Side-chain substitutions in a minibinder for a thymidylate kinase-like protein

The starting design is an 86-residue minibinder that lays its first and third helices against a largely helical surface of its target, a thymidylate kinase-like domain-containing protein from unclassified Deltaproteobacteria. All structures and binding outcomes here are computed predictions, not measurements.

Target sequence: MSIQQNRESYPVIVIEGLDGVGKSTLTRKLTEAIGGVLLGTPPVFELEVLGFARKHFDDQPAVVRRAFYRFGNVVVSEQARALRVDRPVVIDRYWPSTVAFAVGNGESVEVTQWLGRYPDELLKPDLLILLTADERARLARHQGRGTDATVEEQRLERQKPIREKIVEVYLTFEPVVVDTSELNPEAVLEAVLGKLPKRV

Starting binder sequence: MRGEDDFFALLREIFEALADFAEGDSDDLPDLDSEEDYEVFREFIRSNPDSERSDESIRKTFDRLREPLRQLAEALREVRRRRRRR

The two are predicted to dock like this:
């Protein structure tokens, strides 16, 4: 009992997945259920200043966008380090997404060195969840709600070979996979809650 | 708190300068090389949360934040150089 409470940080949980797998619904529900805080990468939804910057840089060439997202990964990592002292941290997209979209977009060979590896400056999460869904479930959920996906996300994720490559990159980080194809939002939440890390 | 507000203001200034450079409205690229910038970051770290981190550790982390910013600036410079050759 006493050993648990004062030396342990709260968990840092990263949620990854293609648009339409139920990620945004899960991240909100999970964060609420565990009394945590939700961060994004880049942290545009939590830091107004980076929301401004993302809007500007989404129209820039890929090399600039990747550099911006890499910077955002460092900011989110430092936020998570600070916040995890007080509460669980849920991160909606992190380093695995930065690598996955770079590979999916056909960016330089240098990116392949990053497969499955976190740079030393980035916090390694306690849990990485990859949400997946079959094509039918993904399309149904996409039509049943609006999308906030960027132009690049929409372009890359429309192409099946590229979607598959993005998922392959996610898998190099050895995530815990939760298939949402046959699960409603509450069942997805239950499945993820069952995966939460024990004491560290 | 002043430390947190000051850090976000610094980030805003940096990204506004990067945007101005990218659009050709400025020739200046921002960096995090000044001691004032470090002190803003240090106050951010110290203000929240309760931190065990030494000044050495904070400085190391700050240096690691500078590297991605430098890479972003270099990428912007290269993009603009290629456009101007037209």
């Amino acid at each position: 009992m006493s050993i648990q409470q004062n030396r342990e940080s709260y968990p840092v949980i990263v949620i990854e997945g293609l648009d339409g797998v139920g990620k945004s619904t899960l991240t909100r529900k999970l964060t609420e259920a565990i009394g945590g805080v939700l961060l994004g990468t880049p942290p545009v939804f939590e830091l107004e200043v980076l929301g401004f910057a993302r809007k500007h840089f989404d129209d820039q060439p890929a090399v600039v966008r990747r550099a911006f997202y890499r910077f955002g990964n460092v900011v989110v990592s430092e936020q998570a380090r600070a916040l995890r002292v007080d509460r669980p941290v849920v991160i909606d997209r992190y380093w695995p997404s930065t690598v996955a979209f770079a590979v999916g977009n056909g960016e330089s060979v240098e990116v392949t060195q990053w497969l499955g590896r976190y740079p030393d400056e980035l916090l390694k999460p306690d849990l990485l969840i990859l949400l997946t869904a079959d094509e039918r479930a993904r399309l149904a959920r996409h039509q049943g709600r609006g999308t906030d996906a960027t132009v690049e996300e929409q372009r890359l994720e429309r192409q099946k070979p590229i979607r598959e490559k993005i998922v392959e990159v996610y898998l190099t980080f050895e995530p815990v996979v939760v298939d949402t194809s046959e699960l409603n939002p509450e069942a997805v939440l239950e499945a993820v809650l069952g995966k939460l890390p024990k004491r560290v | 708190m002043r430390g947190e507000d000051d850090f976000f203001a610094l980030l805003r200034e940096i990204f506004e300068a990067l945007a101005d450079f990218a659009e050709g409205d400025s020739d200046d690229l921002p960096d995090l090389d000044s001691e004032e910038d470090y002190e803003v970051f240090r106050e951010f770290i110290r203000s929240n949360p309760d931190s065990e981190r030494s000044d050495e550790s904070i400085r190391k982390t700050f240096d690691r934040l500078r590297e991605p910013l430098r890479q972003l600036a270099e990428a912007l410079r290269e993009v603009r150089r290629r456009r101007r050759r037209r």

Binder Leu11, Phe15, Leu65, Leu69 and Leu72 cover a hydrophobic patch that includes target Val49, Phe57, Val64, Phe68 and Phe71. At its edges, binder Glu23 hydrogen-bonds to target His56, and binder Arg53 forms a salt bridge with target Glu78. Each trial alters the working design, meaning the best binder so far. Residues belong to the binder unless identified as the target's.

1. Problem: Alanine 22, in helix 1, only grazes target Gln60. How does changing alanine 22 to serine affect the predicted favourability of binding? Solution: It is essentially unaffected, and the starting design stays. Ser22 makes the same glancing contact, so its hydroxyl seems to find no useful partner.

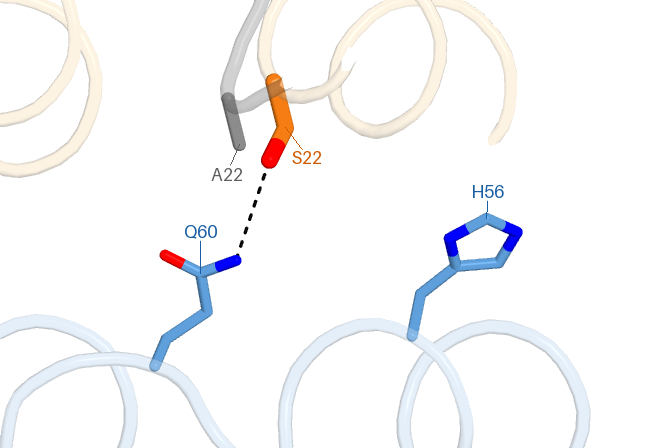
Alanine 22 to serine, with the old side chain in gray, the new one in orange, and target His56 and Gln60 in blue. The close-ups each come from a single predicted structure, whose polar contacts are dashed; the description keeps to bonds found in a majority of the models.

2. Problem: This trial changes proline 49 to phenylalanine and leucine 72 to phenylalanine. Pro49, in a loop, has no lasting target contact, while Leu72 in helix 3 rests against target Val64, Ala67 and Phe68. Is the variant worth pursuing? Solution: No, it is predicted to bind worse and is dropped. It cannot be placed reliably on the target. A ring may crowd the space that leucine fills, or losing proline may loosen the loop.

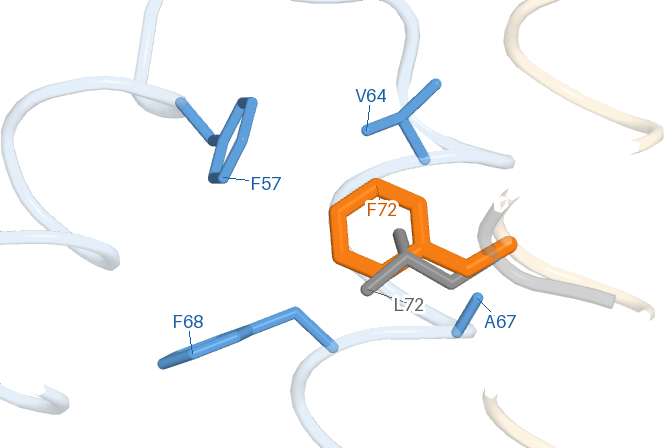
Leucine 72 to phenylalanine, beside target Phe57, Val64, Ala67 and Phe68.

3. Problem: Phe8 in helix 1 brushes target Val49, and loop residue Glu52 has no regular target partner. Would changing phenylalanine 8 to glutamate and glutamate 52 to proline give a stronger or weaker candidate? Solution: Stronger, by prediction, and both substitutions are kept. Glu8 lies against target Leu47 and Val49 and hydrogen-bonds to the backbone of target Glu48, while Phe7 also reaches target Leu47. Pro52 makes no steady contact. The hydrogen bond may anchor helix 1 and proline may stiffen the loop, but their contributions cannot be separated.

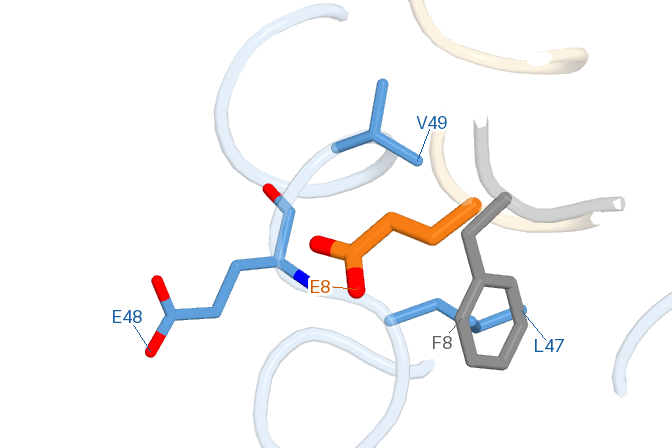
Phenylalanine 8 to glutamate, beside target Leu47, Glu48 and Val49.

4. Problem: Loop residue Arg53 pairs with target Glu78, and Ala75 in helix 3 sits against target Val63 and Val64. Does changing arginine 53 to tyrosine and alanine 75 to tryptophan make a stronger or weaker binder than the working design? Solution: Far weaker, as modelled, and neither is kept. No dependable bound arrangement emerges. Losing the salt bridge, forcing a large ring into alanine's space, or both could be responsible.

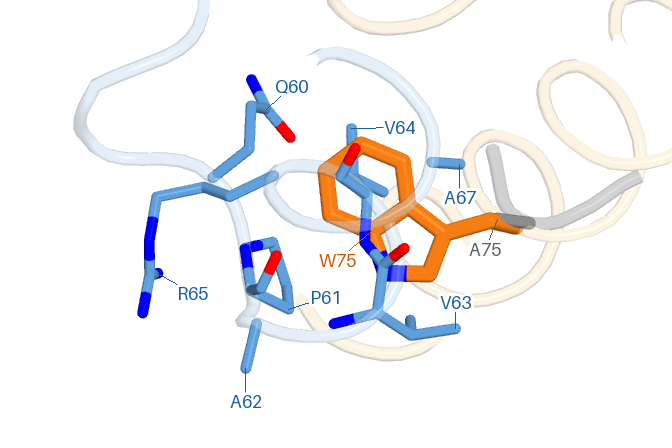
Alanine 75 to tryptophan, overlaid on the earlier design's pose near target Pro61, Val63, Val64 and Ala67.

5. Problem: Pro49 has no lasting hold on the target from its loop. How does changing proline 49 to histidine affect the computed favourability of binding? Solution: It stays about the same, so proline remains. His49 reaches target Ala82, but this small peripheral contact apparently adds little.

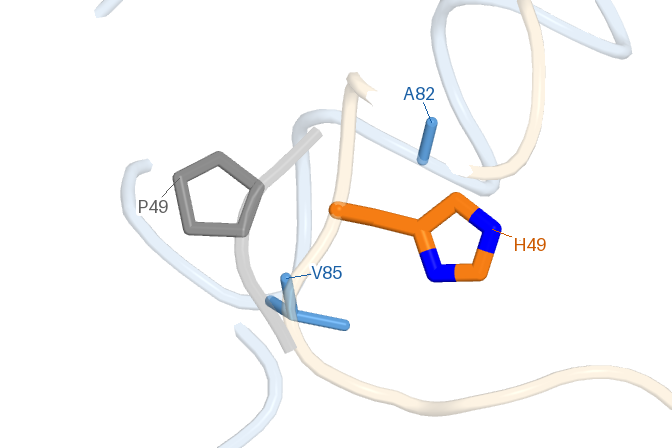
Proline 49 to histidine near target Ala82 and Val85, with the old binder laid onto the new pose.

6. Problem: In helix 3, Gln71 skims target Ala67 and Arg70, and Ala75 meets target Val63 and Val64. Is a variant changing glutamine 71 to tyrosine and alanine 75 to phenylalanine worth pursuing? Solution: No, predicted binding is worse, and it is set aside. Its position on the target is uncertain. Together with trial 4, this suggests limited room at position 75, although neither trial changes that residue alone.

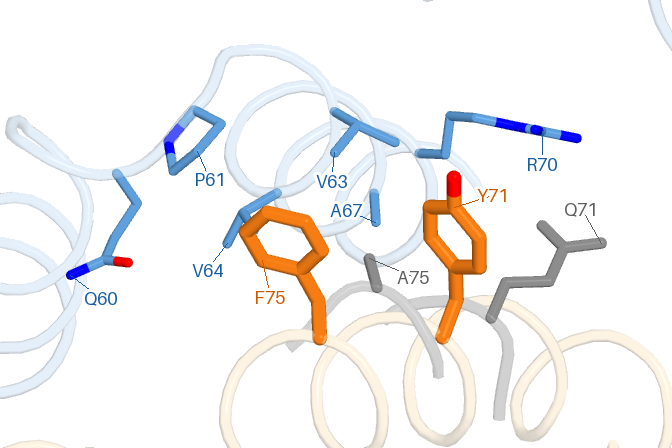
Glutamine 71 to tyrosine and alanine 75 to phenylalanine, near target Val63, Val64, Ala67 and Arg70.

7. Problem: Ala19 in helix 1 touches target His56. Would changing alanine 19 to isoleucine give a stronger or weaker candidate? Solution: Stronger, the prediction suggests, and it joins the working design. Ile19 contacts target Phe52, His56 and Phe57, probably filling space among these rings that a methyl group leaves open. Elsewhere, Glu23 settles against target His56, Arg64 gains a salt bridge to target Glu78 and Leu65 reaches target Val75, while Leu11 loses target Phe71.

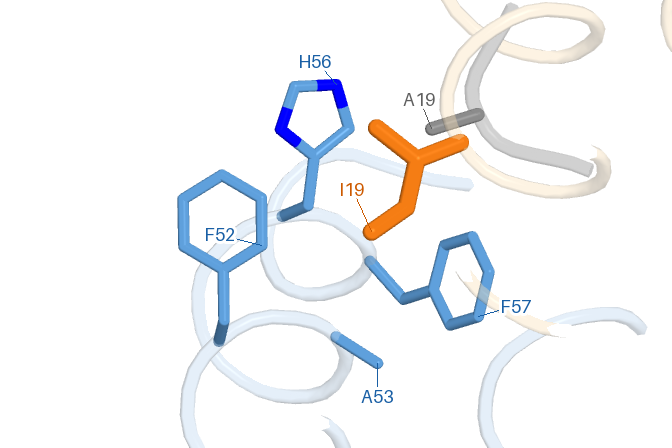
Alanine 19 to isoleucine, among target Phe52, Ala53, His56 and Phe57.

8. Problem: Loop residue Ser51 just reaches target Ala82, and Leu76 in helix 3 contacts target Phe57 and Val64. Does changing serine 51 to phenylalanine and leucine 76 to valine make a stronger or weaker binder? Solution: Stronger, as computed, and both carry forward. Phe51 rests on target Ala82, while Val76 retains only target Val64. Glu16 now lies against target Phe52, and Arg64 against target Glu78. Extra nonpolar contact from the loop may help, but neither substitution can be credited alone.

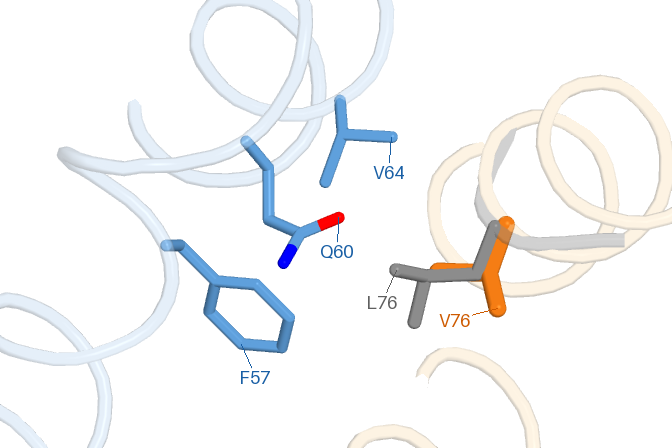
Leucine 76 to valine, beside target Phe57, Gln60 and Val64.

9. Problem: Pro68 lies within helix 3, against target Phe71 and Val74. How does changing proline 68 to alanine affect the predicted favourability of binding? Solution: It goes up, and alanine is adopted. Ala68 keeps both partners. Arg64 gains target Glu121, while Phe15 loses target Phe68 and Ile19 loses target Phe52. These contacts do not clearly explain the gain. Alanine may instead steady the helix by restoring the backbone hydrogen-bond donor that proline lacks.

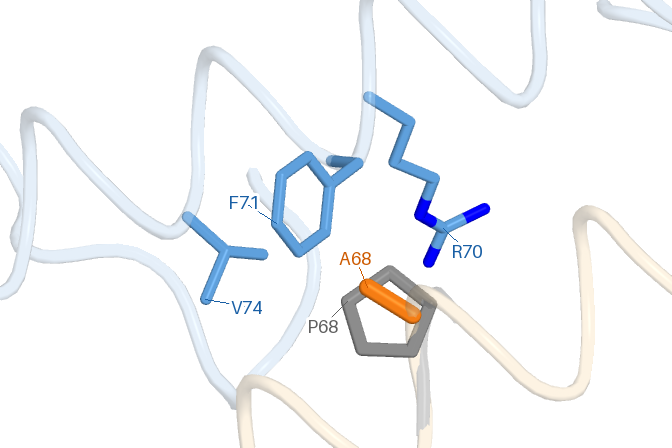
Proline 68 to alanine, beside target Arg70, Phe71 and Val74.

10. Problem: Glu16 in helix 1 leans on target Phe52. Is changing glutamate 16 to arginine worth pursuing? Solution: Not for binding, which is predicted to be about unchanged, so glutamate stays. Arg16 has no persistent target contact, suggesting that neither the original contact nor its negative charge matters much.

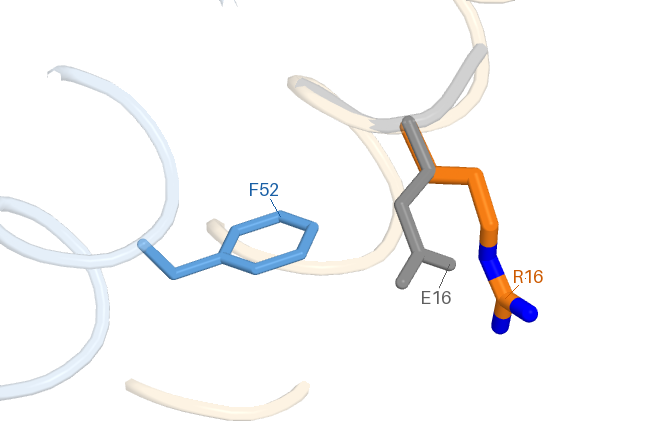
Glutamate 16 to arginine, beside target Phe52.

11. Problem: Gly3, at the start of helix 1, has no steady target partner. Would changing glycine 3 to proline give a stronger or weaker candidate? Solution: Neither; it seems equivalent in the prediction, and the working design stands. Pro3 also stays clear of the target, and Phe7 loses target Leu47. Proline is often tolerated in a helix's first turn, which may apply here.

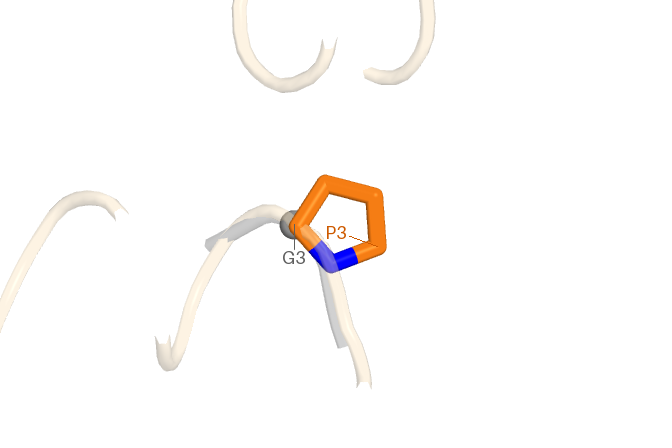
Glycine 3 to proline, with no target residue near enough to show.

12. Problem: Glu4 in helix 1 grazes target Glu46. Arg64 in helix 3 forms a salt bridge with target Glu78 and touches target Glu121, but sits near the like charge of target Arg81. Does changing glutamate 4 to asparagine and arginine 64 to histidine make a stronger or weaker binder? Solution: Neither; it is modelled about on par with the working design and is not adopted. Asn4 brushes target Glu46 and Leu47. His64 hydrogen-bonds to target Glu78 and retains target Glu121. Reduced repulsion may offset the lost salt bridge.

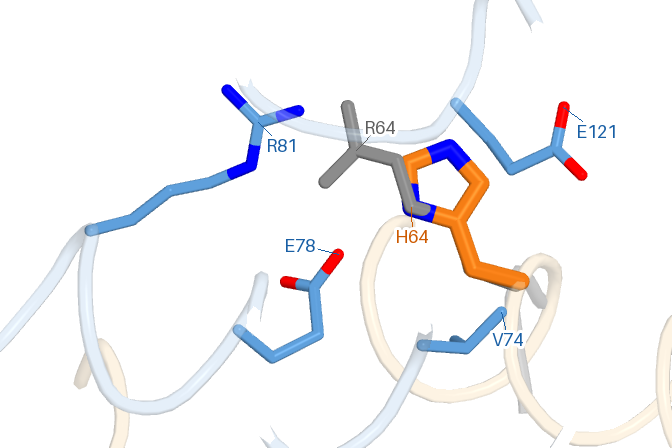
Arginine 64 to histidine, among target Val74, Glu78, Arg81 and Glu121.

13. Problem: Glu8 contacts target Leu47 and Val49 and hydrogen-bonds to the target backbone at Glu48 and Val49. Leu72 nestles among target Phe57, Val64, Ala67 and Phe68. How does changing glutamate 8 to glycine and leucine 72 to phenylalanine affect the computed favourability of binding? Solution: It falls sharply, and both are discarded. Gly8 loses the hydrogen bonds and scarcely reaches target Val49. Phe72 and Ala75 both lose target Val64, Leu65 loses target Val74, and Arg64 loses target Glu121. Plausibly helix 1 loses an anchor while the ring displaces helix 3, though the share of each is unknown.

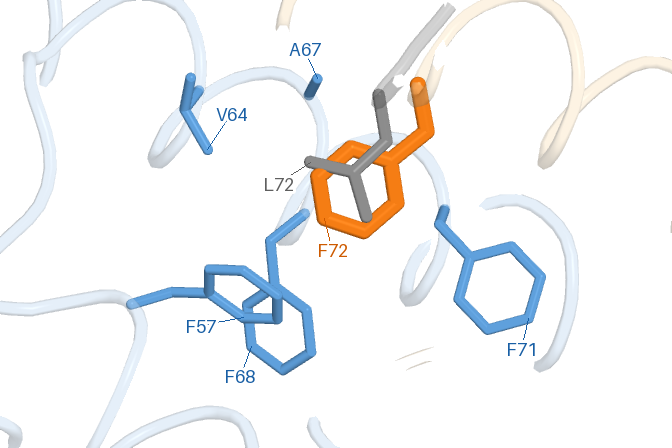
Leucine 72 to phenylalanine, among target Phe57, Val64, Ala67, Phe68 and Phe71.

14. Problem: In helix 3, Thr61 touches and hydrogen-bonds to target Glu78, while Arg64 pairs with that glutamate near target Arg81 and Glu121. Is changing threonine 61 to isoleucine and arginine 64 to leucine worth pursuing? Solution: Not for binding; the prediction hardly moves, and neither is kept. Ile61 still lies against target Glu78, while Leu64 only skims the target. Phe15 regains target Phe68 and Ile19 regains target Phe52, but Pro52 loses target Ala82 and Ala68 loses target Val74. The polar bonds seem dispensable, perhaps because water competes for them.

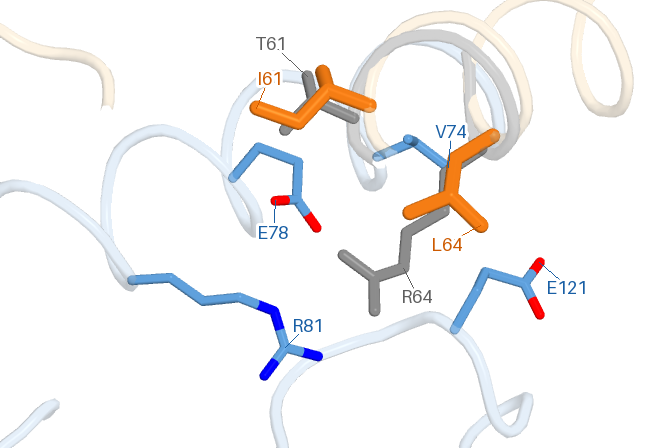
Threonine 61 to isoleucine and arginine 64 to leucine, near target Val74, Glu78, Arg81 and Glu121.

15. Problem: Leu11 in helix 1 rests on target Val49. Would changing leucine 11 to methionine give a stronger or weaker candidate? Solution: Neither; expected binding is similar, so leucine stays. Met11 touches target Val49 and Phe71, and Ile19 regains target Phe52. The cost of ordering a more flexible side chain may cancel the added contact.

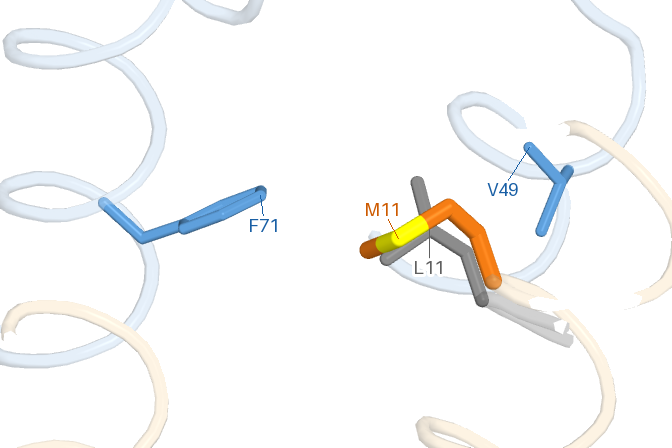
Leucine 11 to methionine, beside target Val49 and Phe71.

16. Problem: Neither Gly3 in helix 1 nor Phe62 in helix 3 consistently touches the target. Does changing glycine 3 to proline and phenylalanine 62 to isoleucine make a stronger or weaker binder than the working design? Solution: Stronger, by prediction, and both are kept. Neither new residue engages the target, so contacts do not explain the result. Since Pro3 alone makes little difference in trial 11, Ile62 is implicated, alone or together with proline, perhaps through the binder's internal packing.

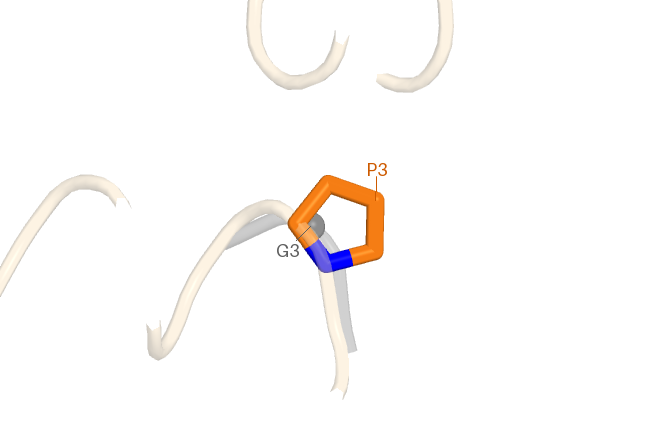
Glycine 3 to proline, with no target residue close enough to draw.

17. Problem: In helix 1, Glu8 holds target Leu47 to Val49 through packing and backbone hydrogen bonds, and Phe15 contacts target Val49, Leu50, Ala53, Phe57 and Phe71. How does changing glutamate 8 to isoleucine and phenylalanine 15 to valine affect the predicted favourability of binding? Solution: It goes down, and neither is retained. Ile8 keeps only its packing against target Val49, and Phe7 loses target Leu47. Val15 reaches target Phe52, Ala53 and Phe57. Lost hydrogen bonds and a less completely filled hydrophobic patch could each contribute.

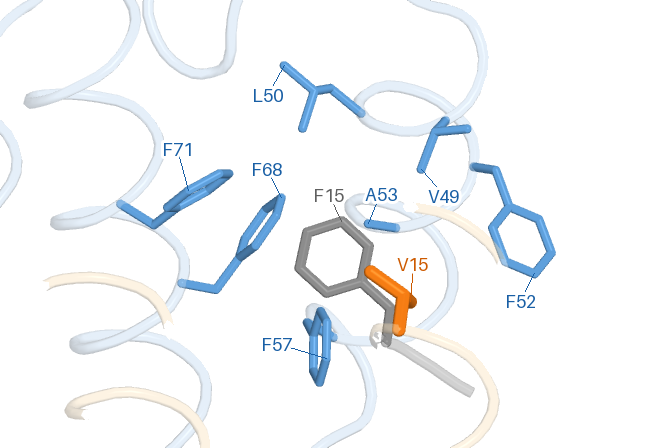
Phenylalanine 15 to valine, among target Val49, Leu50, Phe52, Ala53, Phe57, Phe68 and Phe71.

The best design comes from trial 16, carrying Pro3, Glu8, Ile19, Phe51, Pro52, Ile62, Ala68 and Val76. Its interface is confidently modelled, and it is predicted to bind far better than the starting design.

Final binder sequence: MRPEDDFEALLREIFEALIDFAEGDSDDLPDLDSEEDYEVFREFIRSNPDFPRSDESIRKTIDRLREALRQLAEAVREVRRRRRRR

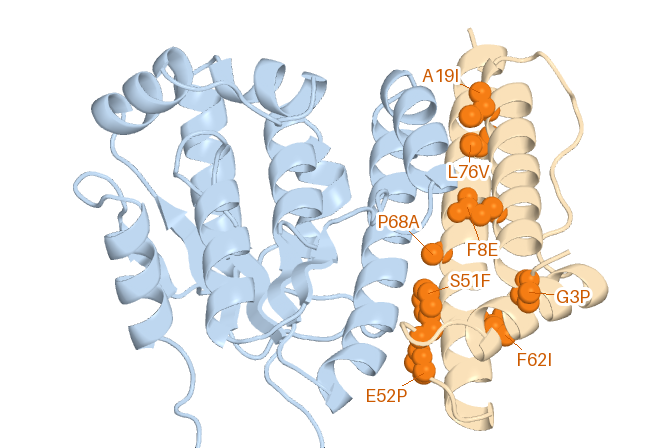
The final complex, with the target in pale blue, the binder in pale orange, and side chains that differ from the start as orange spheres.

For this target, the predictions favour closely fitted hydrophobic side chains on two helices. Helix 1 offers aromatic Phe15 to the patch around target Phe57 and Phe71, and branched Ile19 to target His56 and Phe57. Helix 3 sets Leu65, Ala68 and Leu69 against target Phe71, and Leu72, Ala75, Val76 and Val79 around target Val64. Isoleucine at 19 and alanine in place of proline at 68 have the clearest support, since each is tested alone.

At the edges, the favoured designs have glutamate at 8 to hydrogen-bond to the target backbone, and nonpolar Phe51 and Pro52 along the target helix from Glu78 to Ala82. Isoleucine at 62 appears useful without contacting the target. These preferences all rest on paired substitutions. The charges at 16 and 64 seem replaceable.

The predictions argue against aromatic rings at 72 or 75, removing the hydrogen-bonding side chain at 8, and shrinking Phe15, though each of these is also tested only alongside another substitution.